# A nanobody against a helical surface of a HEAT repeat protein

A phenylalanine sits on one helix of this site, its ring among the aliphatic, polar and charged side chains of a HEAT repeat-containing protein from Microseira wollei. The binder was a nanobody of 117 residues. Every structure and binding outcome described here came from computational prediction, not from experiment.

Target sequence, possibly a single domain of the protein: MGKIGDASAVESLLSSLKDENTDVRRNATYALGKIGNTAAAEALLYALNDPNYNIRITVVAALGEIGNTAAVQALFYALRDESIEVRKSVAYALGKIDNAAAVEVLS

Starting nanobody: QVQLQESGGGLVQAGGSLRLSCAASGSTGSIFLAGWYRQAPGKQRELVAVIFRNITRYADSVKGRFTISRDNAKNTVYLQMDSLRPEDTAVYYCNAFFRGSPDDEYWGQGTQVTVSS

Residues are numbered sequentially along each chain, not by an antibody scheme.

In the starting model, the nanobody's V50, F52, I55 and R57, all in CDR2, surrounded that phenylalanine, target F76. In CDR1, F32 and L33 lay against target A91 and L94, while F97 of CDR3 met target K88 and A91. Salt bridges joined binder R53 and R99 to target D98, and binder E105 to target R87.

## CDR2 beside target F76

The first mutation, I51K, was computed to be strongly favorable relative to the starting design. Binder I51 had made no steady contact, and the lysine only grazed target F76, so its own contacts did not explain the gain. Nearby, binder F32, F52 and I55 picked up target D98, V72 and T69, respectively, while CDR1 lost packing on target L79 and A91. The effect may have been indirect, through the seating of the loops. This mutant became the best design so far.

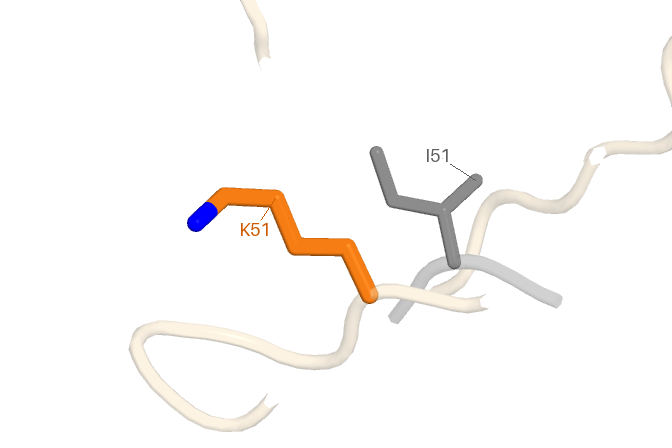
The I51K mutation, with no target residue near enough to draw; in the close-ups, old side chains are gray, new ones orange and target residues blue. Throughout, dashed lines are the polar contacts of just the one model drawn; the discussion ignores those that don't recur across predictions.

Adding R57N was computed to be favorable. The binder's arginine had packed on target F76 but lay close to another positive charge, target R80. Asparagine kept the packing and formed a hydrogen bond to target Q73, and framework L47 gained contact with target L79. A neutral amide probably suited this spot because it offered a polar partner without charge repulsion. The mutation was carried forward.

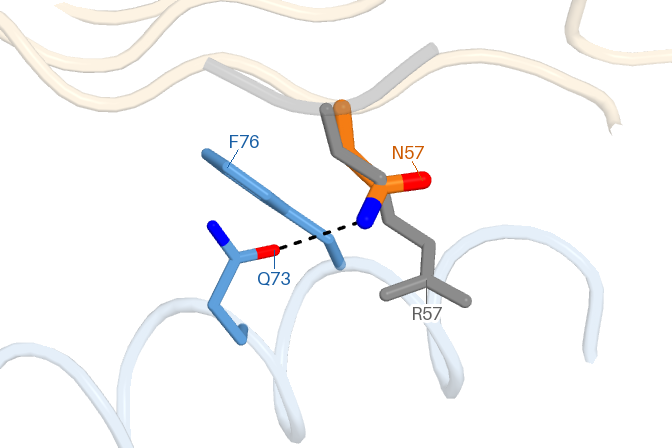
R57N with target Q73 and F76.

## CDR1 and CDR3 along the helix bearing target A91

The next mutant combined F32L, L33I, F97W and P102L, and the set was computed to be favorable. In CDR1, L32 kept target G95 and D98 but gave up L94, while I33 held A91 and L94 as leucine had. In CDR3, W97 extended its predecessor's contact with target A91 to R87 and K88, and L102 packed on A91 and Y92, where proline had made no steady contact. Binder D103 also gained a hydrogen bond to target Y92, and E105 a salt bridge to R87.

Alanine and glycine leave room on a helix for a partner's side chains, and a broad indole can lie along the aliphatic stems of arginine and lysine. Fuller coverage was thus a plausible cause, though no single mutation could be credited. All four entered the best design so far.

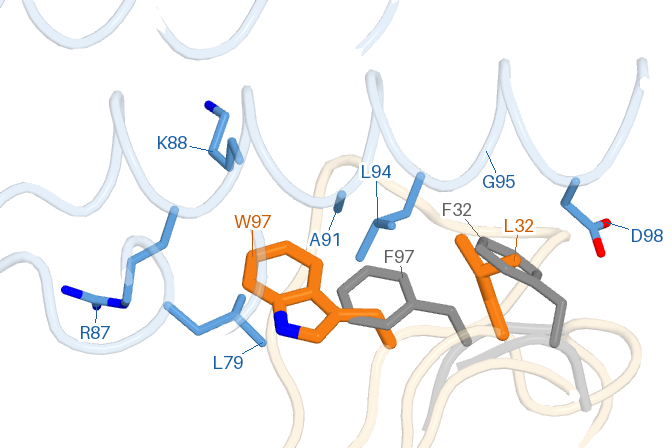
F32L and F97W with target L79, R87, K88, A91, L94, G95 and D98.

I33V was computed to be about neutral. Shorter by one carbon, valine still reached target L94 but no longer A91, which binder L102 also lost. The interface apparently tolerated this small loss of packing. I33 was kept.

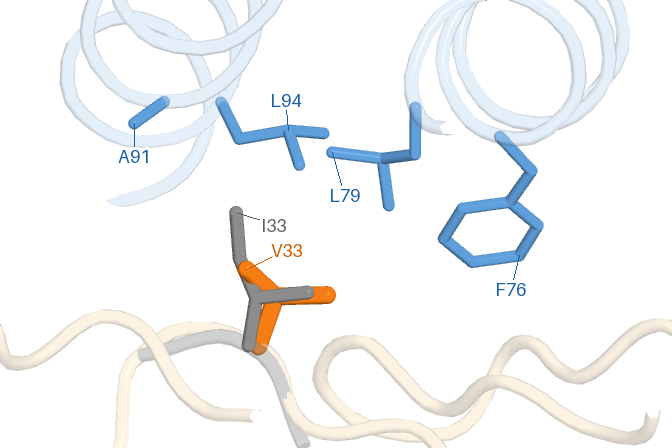
I33V with target F76, L79, A91 and L94.

By contrast, L32D was computed to be strongly unfavorable. Leucine had rested on target G95 and D98, whereas aspartate found no steady partner. Binder I33 also lost target L94, and F52 lost V72 and F76, although Y37 and R53 each gained a contact. A carboxylate was probably repelled by target D98 and costly to bury against the helix. The mutant was discarded.

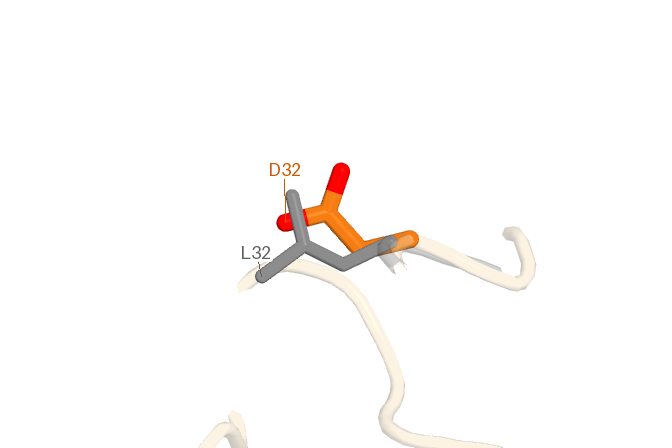
L32D, with the old binder laid onto the new pose and no target residue close enough to draw.

## The CDR2 edge and the surrounding loops

T56L was computed to make little difference. Binder position 56 formed a hydrogen bond to target Q73 through its backbone, which leucine could do as well as threonine. Binder R53 added packing on target D98, but the best design so far stayed unchanged.

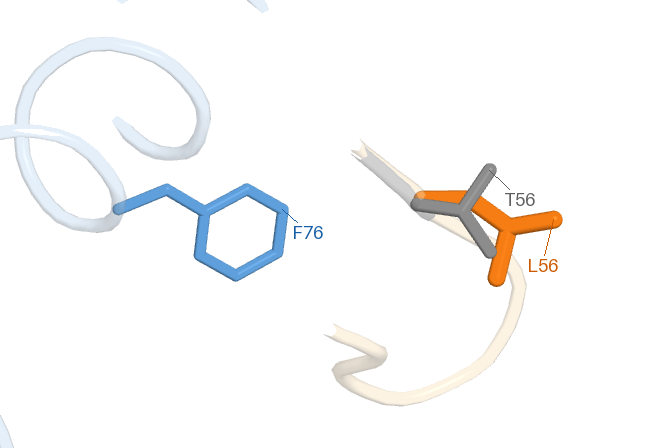
T56L with target F76.

Together, K51R, F52V, I55F and L102F were computed to be unfavorable. Binder F52 had spanned target V72, F76, L94, I97 and D98, and valine reached only F76. R51 brushed F76 as lysine had, while F55 added target T69 and F102 added G95. Despite further gains by binder I33 and R53, the hydrogen bond from D103 to target Y92 disappeared. Losing the ring that linked two target helices was a likely cause, but it was not tested alone. None of the four was kept.

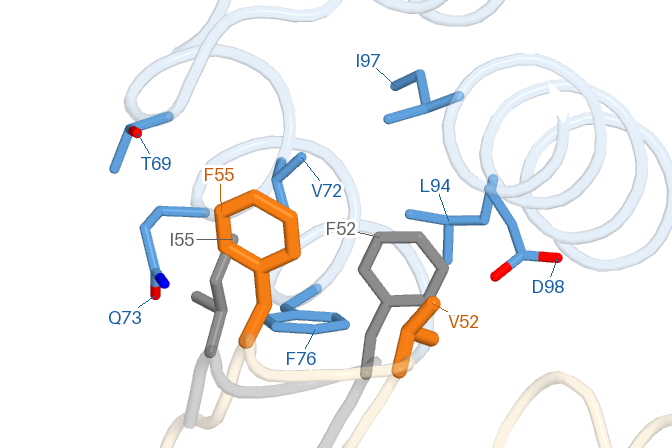
F52V and I55F with target T69, V72, Q73, F76, L94, I97 and D98.

The combination of L32S, I55L, N57D and L102V was computed to be strongly unfavorable. The nanobody shifted on the target. Its S32 exchanged packing for a hydrogen bond to target D98, L55 lost V72, and V102 touched G95 in place of A91. Binder D57 formed a salt bridge with target R80, but the hydrogen bonds from positions 56 and 57 to target Q73 were both gone. The new polar pairs seemingly could not make up for the disturbed fit, and the mutant was dropped.

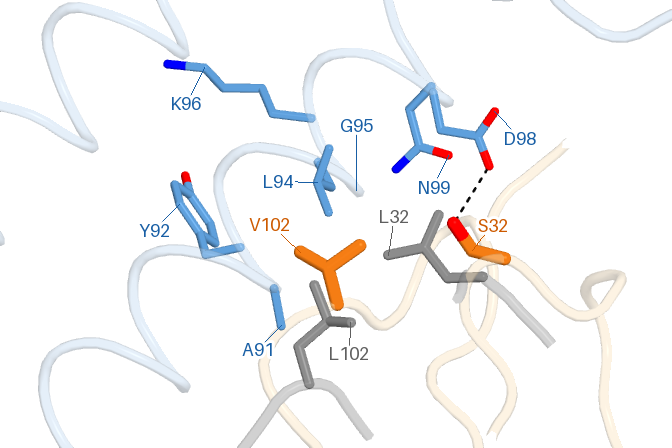
L102V and L32S with target A91, Y92, L94, G95, K96, D98 and N99.

A mutant carrying I33F, F52W, T56F and R99K was computed to be unfavorable. Binder F33 added target L79, and W52 kept its predecessor's partners while forming a hydrogen bond to target D98. F56 preserved the backbone bond to target Q73, and K99 the salt bridge to D98. These contacts did not account for the decline, although two larger side chains near target L94 may have caused crowding. The set was not retained.

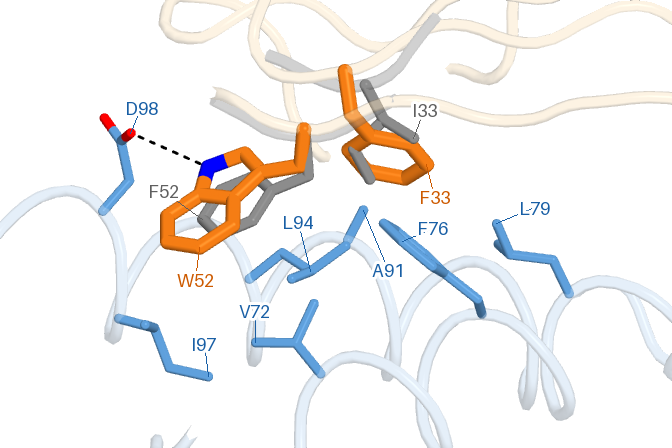
F52W and I33F with target V72, F76, L79, A91, L94, I97 and D98.

L32P, I33L, F52Y and D103T were jointly computed to be strongly unfavorable. The prediction could not place this nanobody reliably, so its contacts could not be compared with the earlier packing around target L94 and G95 or the bond to Y92. Proline might have distorted CDR1, or the tyrosine hydroxyl might have fitted poorly among nonpolar groups. The best design so far stood.

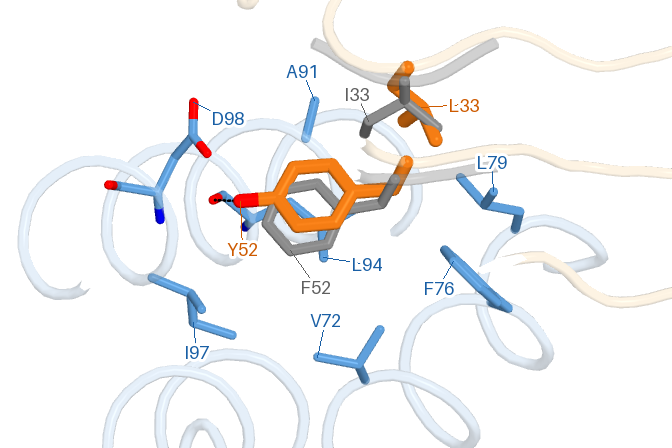
F52Y and I33L with target V72, F76, L79, A91, L94, I97 and D98.

For T56Q, the computed effect was negligible. The longer polar side chain found no partner, and the binder's backbone still bonded to target Q73. Threonine stayed.

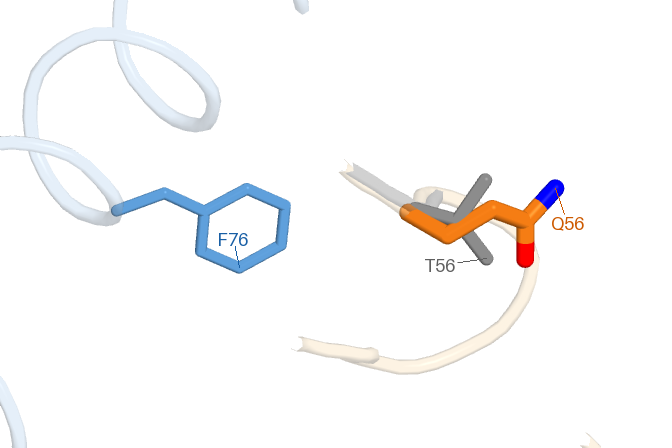
T56Q with target F76.

T56S was likewise computed to be neutral and was not adopted. Removing threonine's methyl group left the same bond to target Q73, as expected for a contact made by the main chain.

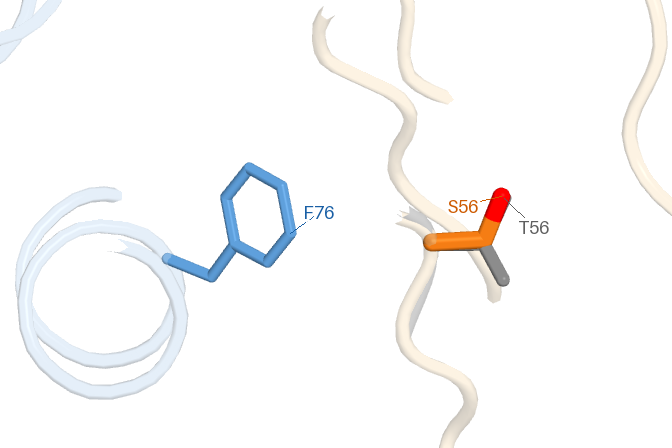
T56S with target F76.

Introducing I33M, V50I, R53N and I55D was computed to be strongly unfavorable. Binder M33 traded target A91 for L79, which I50 also reached, and L102 lost A91. N53 replaced a salt bridge to target D98 with a hydrogen bond and gave up packing on A101. D55 still lay against target V72 and F76, now bringing a charge to a nonpolar patch. Either that burial or the lost ion pair could have contributed. The mutations were set aside.

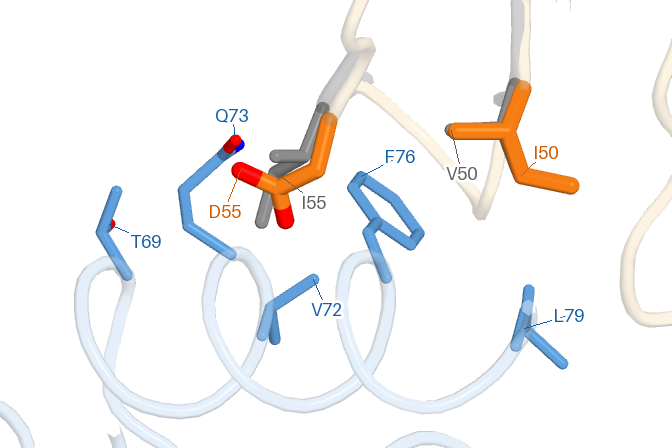
I55D and V50I with target T69, V72, Q73, F76 and L79.

## The polar contacts of CDR3 and CDR2

D103E was computed to be neither favorable nor unfavorable. The binder's aspartate had formed a hydrogen bond to target Y92, and the longer glutamate instead made a salt bridge with K88. One polar interaction apparently substituted for the other, and D103 remained.

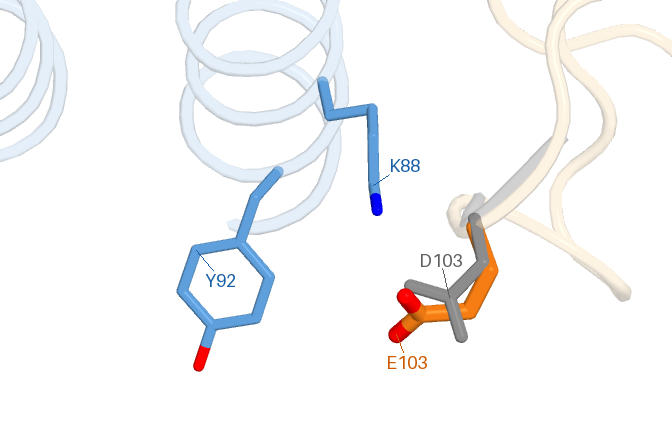
D103E with target K88 and Y92.

The mutant with L32Y, N57T, R99K and D103N was computed to be strongly unfavorable. Binder T57 and K99 preserved the contacts of the residues they replaced. Y32, however, left target G95 and D98 to pack on L94 and bond to the backbone of A91. N103 lost the bond to target Y92, and binder L102 lost both A91 and Y92. Tyrosine may have displaced CDR3 from the helix, though the four effects could not be separated. This mutant was not carried forward.

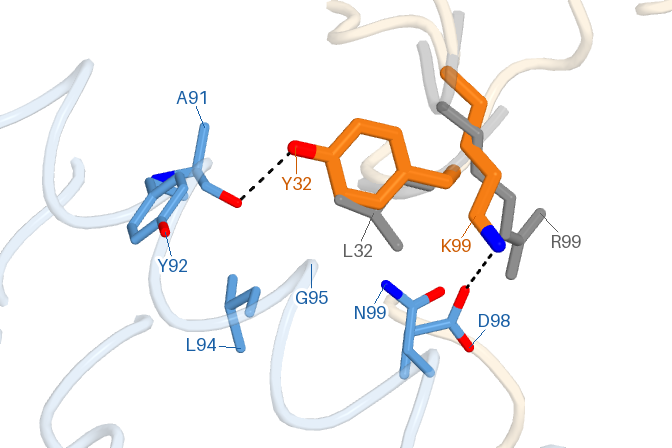
L32Y and R99K with target A91, Y92, L94, G95, D98 and N99.

With T56Y, the computed outcome was essentially unchanged. Even an aromatic side chain at this binder position added no contact to the backbone bond with target Q73, and threonine was kept.

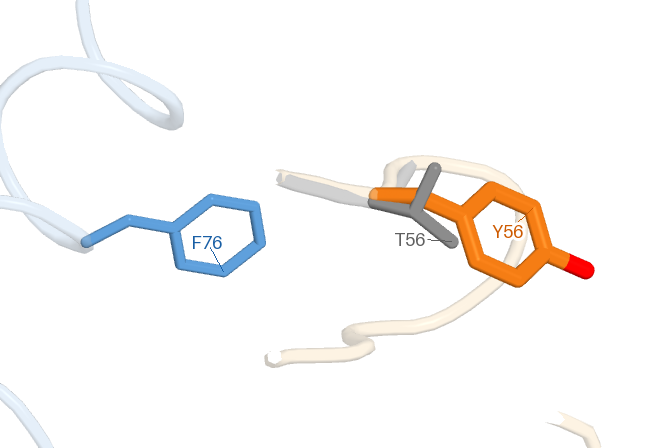
T56Y with target F76.

## What this target asks of a binder

The best design overall carried F32L, L33I, I51K, R57N, F97W and P102L. Together they were computed to be strongly favorable relative to the start, and the interface was predicted with confidence.

Final nanobody: QVQLQESGGGLVQAGGSLRLSCAASGSTGSILIAGWYRQAPGKQRELVAVKFRNITNYADSVKGRFTISRDNAKNTVYLQMDSLRPEDTAVYYCNAWFRGSLDDEYWGQGTQVTVSS

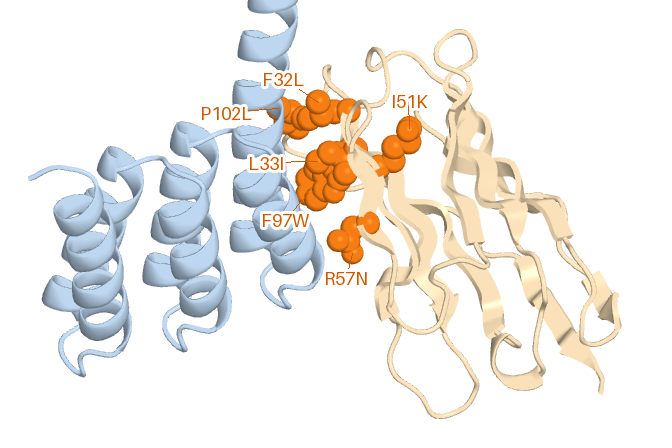
The whole final complex, with the target pale blue, the binder pale orange and side chains that differ from the start as orange spheres.

The predictions favored nonpolar coverage of two neighboring helices. Binder F52 spanned target V72, F76, L94 and I97, with V50 and I55 beside it on F76. Binder L32 covered target G95, isoleucine or valine at 33 met L94, and W97 and L102 flanked A91.

Around this core, the models favored positive side chains at binder 53 and 99 for target D98, E105 for target R87, and a neutral amide at 57 for target Q73. Either acid served at binder 103. Lysine was preferred to isoleucine at 51 for unclear reasons, while position 56 accepted every side chain tried.

The clearest thing to avoid was aspartate at binder 32, next to target D98. Arginine at 57, near target R80, was also disfavored. Replacing F52, burying a charge at 55, or putting serine, proline or tyrosine at 32 looked risky, although those mutations were only seen in combinations.